Substitutions in an antibody Fv directed at ribonuclease VapC

The binder covers a largely helical surface of ribonuclease VapC, where acidic side chains lie alongside a hydrophobic patch and a few basic residues. All structures and binding outcomes described here are computed, and none is measured in a laboratory.

Target sequence: MYLVDTNVFLEILLDQENADNAERFLRETPPSELAVSDFSVYSIGIILFKQKKHGVFREFVEDVLLRGGLSLLRLTPFDFESLVEASRKFHLDFDDAYQYTLARKYGLRIVSYDLDFDATDICRVTPLQAMR

Starting Fv: VH: QVQLTESGPGLVAPSQSLSITCTVSGFYFTFAAIHWVRQPPGKGLEWLVVIRSDGYESYNSALKSRLSISKDNSKSQVFLKMNSLQTDDTAMYYCARRKTMAYWGQGTTLTVSS VL: DIELTQSPATLSVTPGDSVSLSCRASQSVSKKLHWYQQKSHESPRLLIKYASTLQSGIPSRFSGSGSGTDFTLSINSVETEDFGMYFCQQNDDEPFTFGGGTKLEIK

Structure prediction before any mutation:
Amino acid sequence: MYLVDTNVFLEILLDQENADNAERFLRETPPSELAVSDFSVYSIGIILFKQKKHGVFREFVEDVLLRGGLSLLRLTPFDFESLVEASRKFHLDFDDAYQYTLARKYGLRIVSYDLDFDATDICRVTPLQAMR
Amino acid sequence: QVQLTESGPGLVAPSQSLSITCTVSGFYFTFAAIHWVRQPPGKGLEWLVVIRSDGYESYNSALKSRLSISKDNSKSQVFLKMNSLQTDDTAMYYCARRKTMAYWGQGTTLTVSS
Amino acid sequence: DIELTQSPATLSVTPGDSVSLSCRASQSVSKKLHWYQQKSHESPRLLIKYASTLQSGIPSRFSGSGSGTDFTLSINSVETEDFGMYFCQQNDDEPFTFGGGTKLEIK
């Protein structure tokens, strides 16, 4: 089961270089094996609203969360000490520490283009690698 | 898999109007840009227009006065309309998906002839 | 409009040869230059995106290089299925434009 990092969705939503592999991964992986964090949803919202892409955000929510059926996961206040410790241990910023802590809590692998996860004990894969 | 299928009238008389449809099947149609590109027989490729998921439209400047594009998200369809057809509008018309155009339809032939 | 000039117009080779195709832009397109293959009676097929990134499913004998105005598509050890037309395309500035094409044909 995969936690899909923010940058994977942004590749698709902003039509970036890796959009094709990212979209293929999401299409070919059963929705029951995919999760997204609340943090990723909020980060995507901030980015798209800054670019005046409100319609794209609406379509993301409809296609991925409502119709797509990906699990929406979150940390609770009881998890934030683990987040702080992960940030210190692996030199992660808040964003990456949140995703790492969530993935550890739920026993998930991380799908991401962010190399910073390679400093952790979680095996990061790209969308292309996850499809192998 | 993402598939695109063009459909159109095939043969049209000069001065008439054209409407061609691109039907898109796939998981994330609304995330992607749809382009129209044409290719006259034995010639190169000419970009015509794009419509994006956010409603942005941009047209080939030489053809802008004759072109319009629209979409129906509920049907996963994009429509190209072209007015005042001339014989040199005879071409294969393709729709393609994404800015890098990773996905292409098989094309639909338009012949403009008396 | 950004003009893309492809050379040579035709390239005649024997299977197993290595070849390079050129695309020159009339102004800088940074790395926003993409390469397509088109065989007879087929739709274009994306080979290389952003000058040098190989598209998924494309054989590793294809490679791309360049930035700014001068770009090259290379095919290492041409195979019989590689014969056809090759187009470059820029998406740096609208209208997006294609080069005139290079025909790769059997000698």
């Amino acid at each position: 089961m995969y936690l899909v990092d923010t940058n994977v969705f942004l590749e698709i939503l902003l039509d970036q270089e890796n959009a094709d592999n990212a979209e293929r991964f999401l299409r070919e992986t059963p929705p029951s094996e995919l999760a997204v964090s609340d943090f990723s949803v909020y980060s995507i919202g901030i980015i798209l609203f800054k670019q005046k892409k409100h319609g794209v955000f609406r379509e993301f929510v409809e296609d991925v969360l409502l119709r797509g059926g990906l699990s929406l996961l979150r940390l609770t206040p009881f998890d934030f000490e683990s987040l702080v410790e992960a940030s210190r241990k692996f030199h992660l910023d808040f964003d990456d520490a949140y995703q790492y802590t969530l993935a550890r809590k739920y026993g998930l692998r991380i799908v991401s283009y962010d190399l910073d996860f390679d400093a952790t004990d979680i095996c990061r894969v790209t969308p292309l690698q996850a499809m192998r | 898999q993402v598939q695109l299928t063009e459909s159109g009238p095939g043969l049209v008389a000069p001065s008439q109007s054209l409407s061609i449809t691109c039907t898109v099947s796939g998981f994330y149609f609304t995330f992607a840009a749809i382009h129209w590109v044409r290719q006259p027989p034995g010639k190169g490729l000419e970009w015509l227009v794009v419509i994006r998921s956010d409603g942005y439209e941009s047209y080939n400047s030489a053809l802008k006065s004759r072109l319009s594009i629209s979409k129906d998200n509920s049907k996963s369809q994009v429509f190209l309309k072209m007015n005042s057809l001339q014989t040199d509008d005879t071409a294969m018309y393709y729709c393609a998906r994404r800015k890098t155009m990773a996905y292409w339809g098989q094309g639909t032939t338009l012949t403009v002839s008396s | 409009d950004i003009e893309l000039t492809q050379s040579p117009a035709t390239l005649s080779v024997t299977p197993g040869d290595s070849v390079s195709l050129s695309c020159r832009a009339s102004q800088s397109v940074s790395k926003k230059l993409h390469w397509y293959q088109q065989k007879s009676h087929e739709s274009p097929r994306l080979l290389i995106k952003y000058a040098s990134t190989l598209q998924s499913g494309i054989p590793s004998r294809f490679s791309g290089s360049g930035s700014g105005t001068d770009f090259t598509l290379s095919i290492n050890s041409v195979e019989t299925e590689d014969f056809g037309m090759y187009f470059c395309q820029q998406n740096d500035d609208e209208p997006f434009t294609f080069g005139g094409g290079t025909k790769l044909e059997i000698k």

The prefixes H: and L: mark the binder's heavy and light chains, and unprefixed residues belong to the target. Numbering is sequential along each chain. Each round modifies the incumbent, the best design so far.

1. The variant combining H:tyrosine 28 to histidine, H:phenylalanine 31 to lysine and H:tyrosine 103 to arginine is predicted to perform worse than the starting design. Originally, H:Tyr28 rests against Leu26 and Asp63, H:Phe31 grazes Glu59, and H:Tyr103 lies against Asp20. The variant cannot be placed reliably, so its contacts are unknown. Added positive charge apparently fails to compensate for the lost aromatic surface.

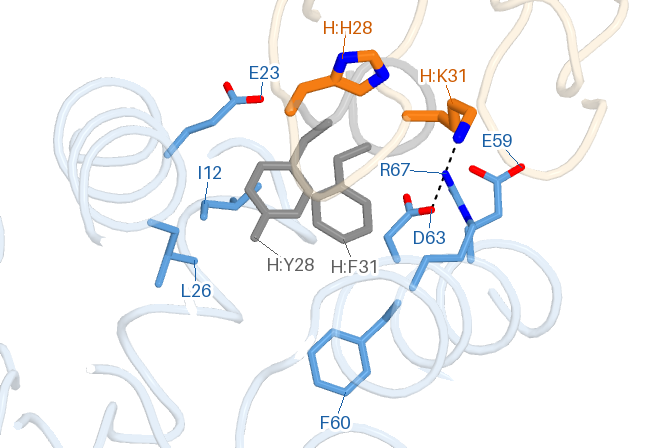
H:tyrosine 28 to histidine and H:phenylalanine 31 to lysine near Leu26, Glu59 and Asp63, with old side chains gray, new ones orange and target residues blue. These views use one predicted model apiece and draw its polar contacts as dashes; the discussion ignores those that don't recur across predictions.

2. Together, H:arginine 97 to asparagine, H:arginine 98 to valine and H:alanine 102 to lysine have an unfavorable computed effect on binding. In the incumbent, H:Arg97 forms a salt bridge with Glu23, H:Arg98 pairs with Asp15, Asp20 and Glu23, and H:Ala102 just reaches Asp20. No dependable complex emerges, plausibly because the new lysine cannot replace the arginines at this acidic cluster.

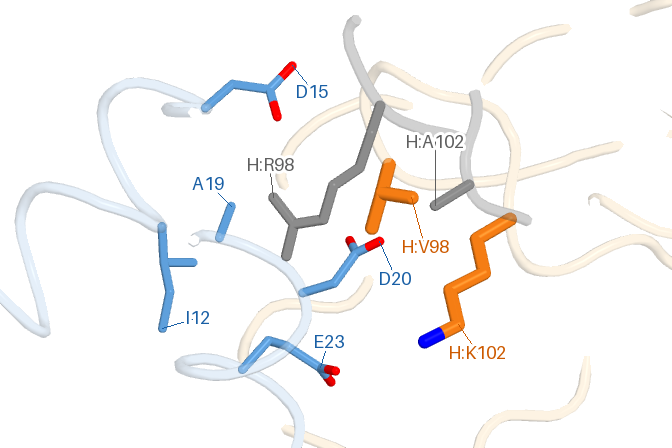
H:arginine 98 to valine and H:alanine 102 to lysine near Asp15, Asp20 and Glu23.

3. With H:phenylalanine 31 to leucine and H:aspartate 54 to serine, modelled binding is weaker than the incumbent's. The substitutions remove a ring near Glu59 and the carboxylate that pairs with Lys53. Either loss could matter, and the variant's position is too uncertain to distinguish them.

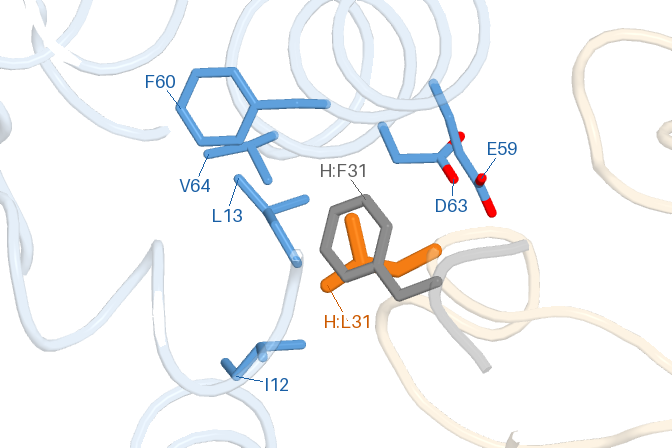
H:phenylalanine 31 to leucine near Leu13, Glu59 and Phe60.

4. Carrying H:threonine 30 to lysine and H:arginine 97 to tyrosine, the binder is predicted to bind better and becomes the incumbent. Where threonine only brushes Glu59 and Asp63, the longer, positive H:Lys30 lies along Glu59 and forms a salt bridge with Asp63. H:Tyr97 trades the salt bridge to Glu23 for a hydrogen bond and packing. Nearby, H:Tyr28 exchanges contact with Asp63 for Ile12 and H:Phe31 gains Val56, while H:Arg98 loses its pairing with Asp20. Neither substitution can be credited alone.

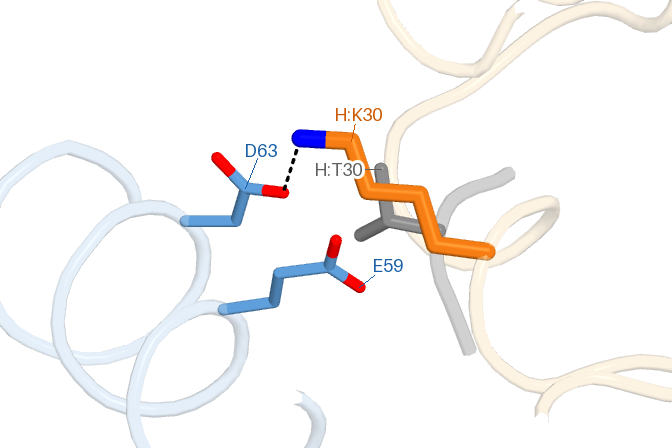
H:threonine 30 to lysine beside Glu59 and Asp63.

5. Adding H:phenylalanine 31 to methionine and H:alanine 33 to lysine is expected to make binding much weaker. The incumbent's H:Phe31 sits against Ile12, Leu13, Val56 and Glu59, and the H:Ala33 backbone hydrogen-bonds to Asp15. The variant has no reliable placement. Flexible methionine may fill the hydrophobic site less well than a ring, or lysine may be too long for its position.

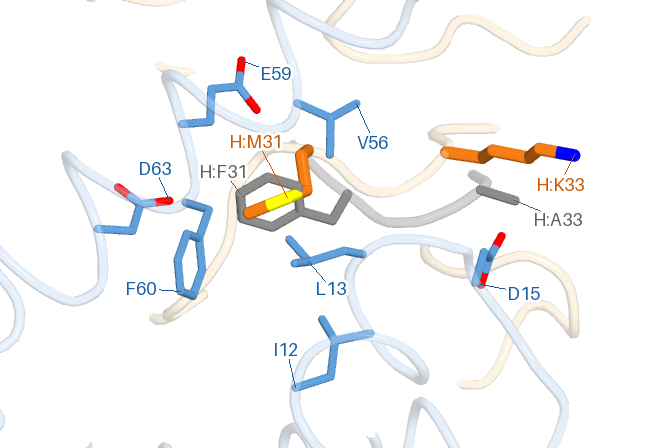
H:phenylalanine 31 to methionine and H:alanine 33 to lysine near Ile12, Leu13, Asp15 and Val56.

6. The variant with H:phenylalanine 27 to leucine, H:alanine 33 to serine and H:tyrosine 97 to serine performs far worse than the incumbent in the prediction. It lacks the rings that H:Phe27 sets against Asp63 and H:Tyr97 against Glu23, and it alters the residue whose backbone bonds to Asp15. Lost aromatic packing is a plausible cause, although no trustworthy structure confirms it.

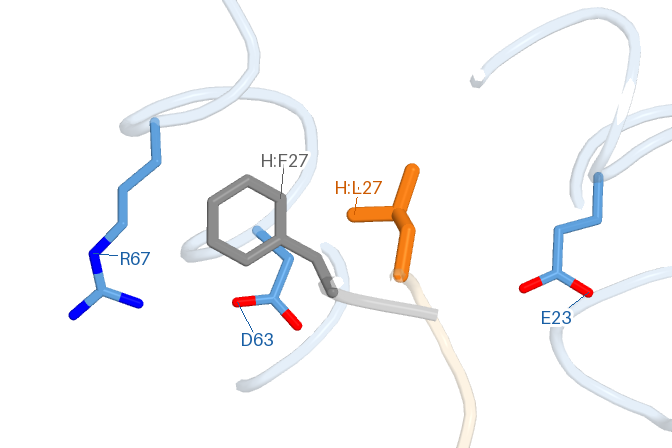
H:phenylalanine 27 to leucine near Glu23, Asp63 and Arg67.

7. For H:tyrosine 28 to tryptophan, predicted affinity improves, and the substitution is carried forward. H:Trp28 keeps tyrosine's contacts with Ile12, Glu23 and Leu26 and also reaches Val64. The larger indole probably covers the hydrophobic patch more fully. That gain appears to outweigh the loss of H:Lys30 packing against Glu59 and of a hydrogen bond from H:Lys99 to the Asp15 backbone.

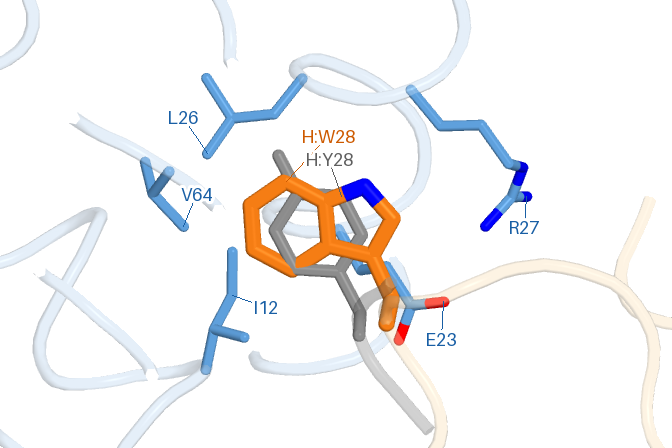
H:tyrosine 28 to tryptophan among Ile12, Glu23, Leu26 and Val64.

8. Jointly, H:alanine 33 to serine, H:glutamate 57 to threonine and H:alanine 102 to serine have a favorable computed effect, and all are kept. H:Ser33 hydrogen-bonds to Asp15, which alanine engages through its backbone, and H:Ser102 turns simple packing against Asp20 into a hydrogen bond. L:Gln55 loses its own bond to Asp20, while H:Lys30 regains Glu59. Small hydroxyl groups suit these carboxylates, suggesting that H:Ser33 is not by itself responsible for round 6. Neither residue at H:57 makes a lasting contact, although removing a negative charge may help near an acidic surface.

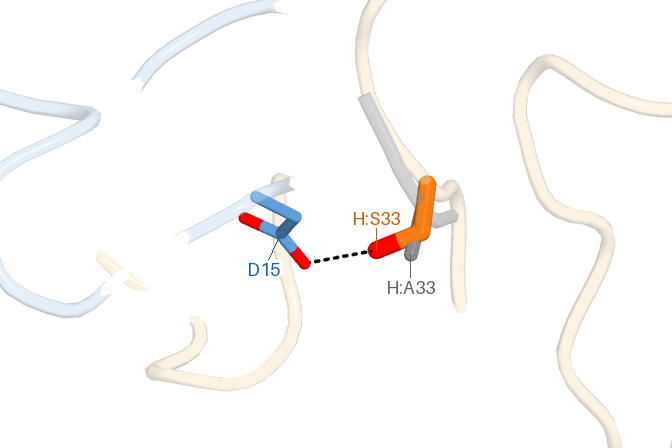
H:alanine 33 to serine beside Asp15.

9. With H:alanine 32 to valine, H:threonine 100 to serine and L:asparagine 91 to serine, modelled binding is stronger, and this variant becomes the incumbent. H:Val32 gains a glancing contact with Glu23, H:Ser100 gives up threonine's hydrogen bond and only skims Asp20, and L:91 has no persistent contact before or after. These local changes do not explain the gain. It may be indirect, since H:Arg98 recovers its salt bridge with Asp20, although it loses a bond to the Ile12 backbone and H:Lys30 approaches the like-charged Arg67.

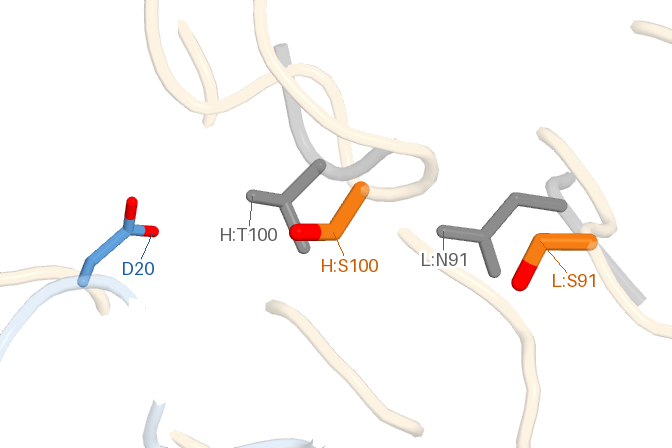
H:threonine 100 to serine and L:asparagine 91 to serine, shown with Asp20.

10. Carrying H:valine 32 to isoleucine, H:serine 100 to threonine and L:tyrosine 50 to leucine, the binder is predicted to bind far worse. Both heavy-chain positions remain marginal contacts, and L:Leu50 lies against Glu17 as tyrosine does. The clearer change is elsewhere: H:Phe27 leaves Asp63 and Val64 for Glu23, Leu26 and Arg27, and H:Trp28 loses Glu23. Extra bulk at H:32 may rearrange this loop, but the round does not isolate it.

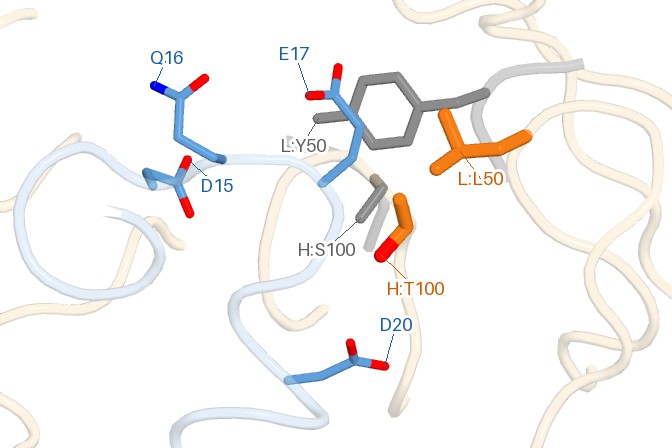
L:tyrosine 50 to leucine and H:serine 100 to threonine near Glu17 and Asp20.

11. Introducing H:phenylalanine 27 to leucine, H:serine 53 to arginine and H:tyrosine 97 to glutamate is expected to weaken binding greatly. Phenylalanine's packing against Asp63 and Val64 gives way to faint contacts with Arg27 and Asp63. H:Arg53 presses on Val56, which serine only grazes, and bonds to the Leu13 backbone, but it brings positive charge near Lys53. H:Glu97 replaces a hydrogen bond to Glu23 with a neighboring negative charge. Repulsion and lost packing probably both contribute.

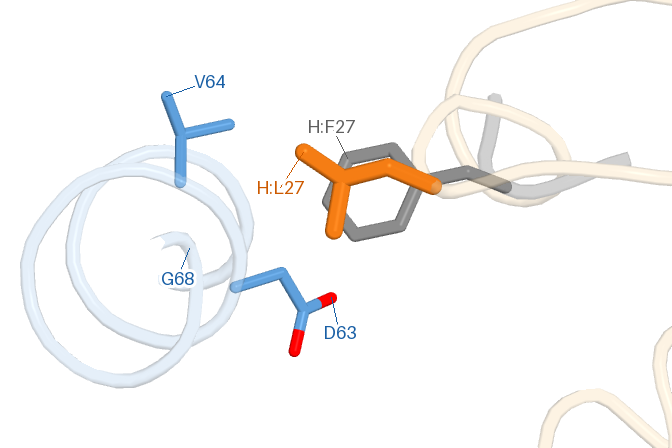
H:phenylalanine 27 to leucine near Asp63, Val64 and Gly68.

12. For H:tyrosine 97 to tryptophan with L:serine 56 to isoleucine, predicted affinity falls sharply. H:Trp97 loses tyrosine's hydrogen bond to Glu23 and scarcely meets that residue or Asp20, while H:Arg98 also loses its Glu23 salt bridge. L:Ile56 exchanges serine's hydrogen bond to Arg24 for light contact with Asn21, Arg24 and Leu128. Both substitutions remove a hydroxyl facing a charged residue, and hydrophobic bulk seems a poor replacement.

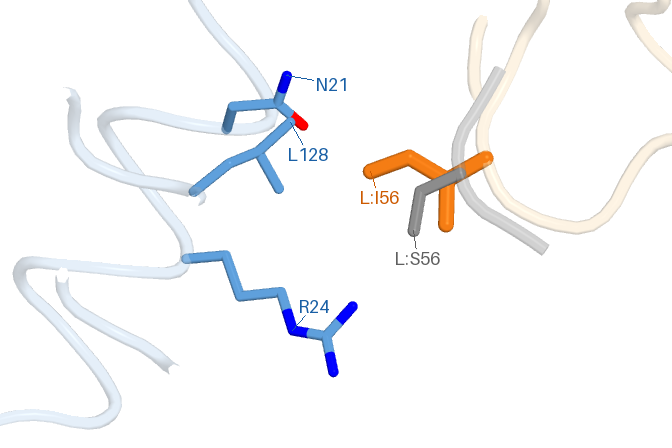
L:serine 56 to isoleucine near Asn21, Arg24 and Leu128.

13. The variant returning H:tryptophan 28 to tyrosine is computed to perform worse than the incumbent. Contacts with Ile12, Glu23 and Leu26 persist, but the one with Val64 disappears. This mirrors round 7 and supports the inference that the indole's longer reach matters.

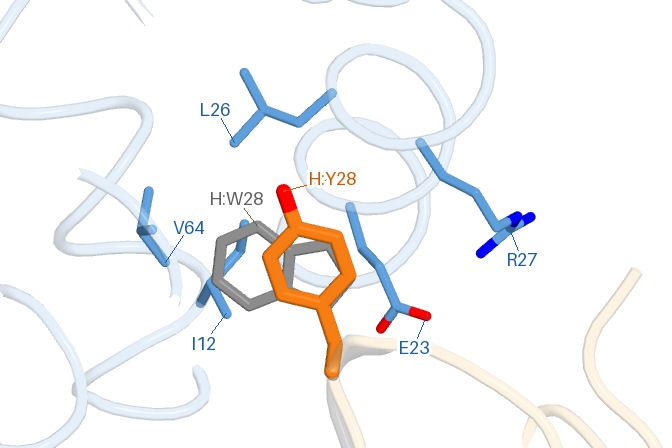
H:tryptophan 28 to tyrosine among Ile12, Glu23, Leu26 and Val64.

14. Alone, H:valine 32 to tyrosine has a strongly unfavorable effect on predicted binding. Valine lightly touches Glu23, whereas tyrosine finds no stable partner. H:Phe27 loses Asp63 and Val64, and H:Lys30 no longer rests against Asp63. New contacts from H:Trp28 to Glu23 and Arg27 and from H:Phe29 to Ile12 do not compensate. As in round 10, a residue larger than valine appears to displace its neighbors in the loop.

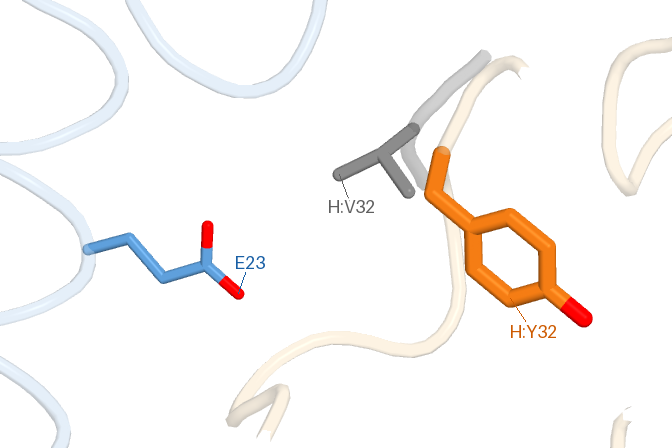
H:valine 32 to tyrosine, shown with Glu23.

15. With H:lysine 30 to serine, H:lysine 99 to arginine and L:tyrosine 50 to threonine, modelled binding is weaker than the incumbent's. H:Ser30 replaces the Asp63 salt bridge with hydrogen bonds. H:Arg99 keeps hold of Asp15 and adds a salt bridge with Glu17, while L:Thr50 loses most of tyrosine's contact with Glu17. The binder also shifts, drawing H:Phe27 off Asp63 and Val64 and H:Trp28 off Ile12. The new polar bonds apparently do not offset these losses.

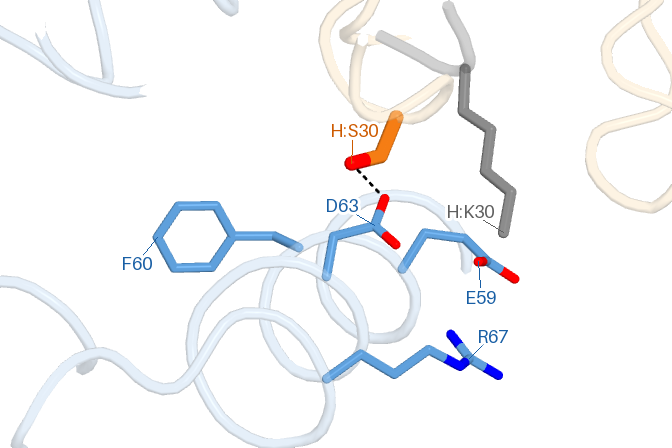
H:lysine 30 to serine near Glu59, Asp63 and Arg67.

The best design overall is that of round 9, which accumulates the substitutions of rounds 4, 7, 8 and 9. Its interface is modelled with confidence, and it is predicted to bind far better than the starting Fv.

Final Fv: VH: QVQLTESGPGLVAPSQSLSITCTVSGFWFKFVSIHWVRQPPGKGLEWLVVIRSDGYTSYNSALKSRLSISKDNSKSQVFLKMNSLQTDDTAMYYCAYRKSMSYWGQGTTLTVSS VL: DIELTQSPATLSVTPGDSVSLSCRASQSVSKKLHWYQQKSHESPRLLIKYASTLQSGIPSRFSGSGSGTDFTLSINSVETEDFGMYFCQQSDDEPFTFGGGTKLEIK

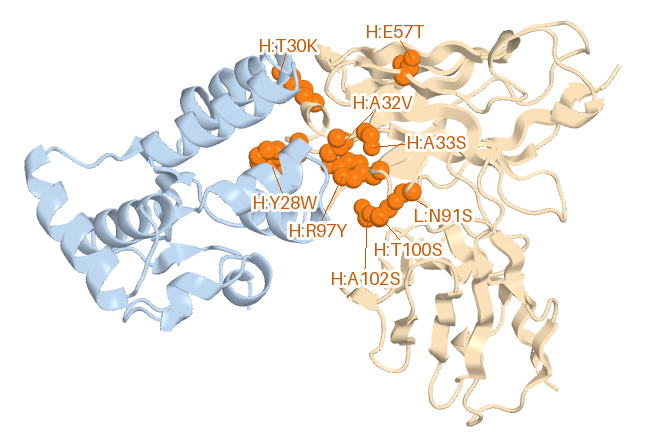
The final complex, with the target pale blue, the binder pale orange and side chains that differ from the start as orange spheres.

The predictions favor aromatic side chains over the hydrophobic patch: H:Phe27 at Val64, H:Trp28 spanning Ile12, Leu26 and Val64, and H:Phe31 against Leu13, Phe60 and Val64. At the acidic residues they favor positive charges and hydroxyls, with H:Lys30 at Asp63, H:Arg98 among Asp15, Asp20 and Glu23, H:Tyr97 at Glu23, and small serines at H:33 and H:102. H:Lys99 at Asp15, L:Lys49 at Asp20, L:Tyr50 and L:Thr53 at Glu17, and L:Ser56 at Arg24 support this core. The predictions disfavor shrinking the interface aromatics, placing a carboxylate beside Glu23, trading bonded hydroxyls for hydrophobic bulk, and exceeding valine's size at H:32. Only the preference for tryptophan over tyrosine at H:28 and for valine over tyrosine at H:32 rests on single substitutions, and the rest is inferred from combined changes and modelled contacts.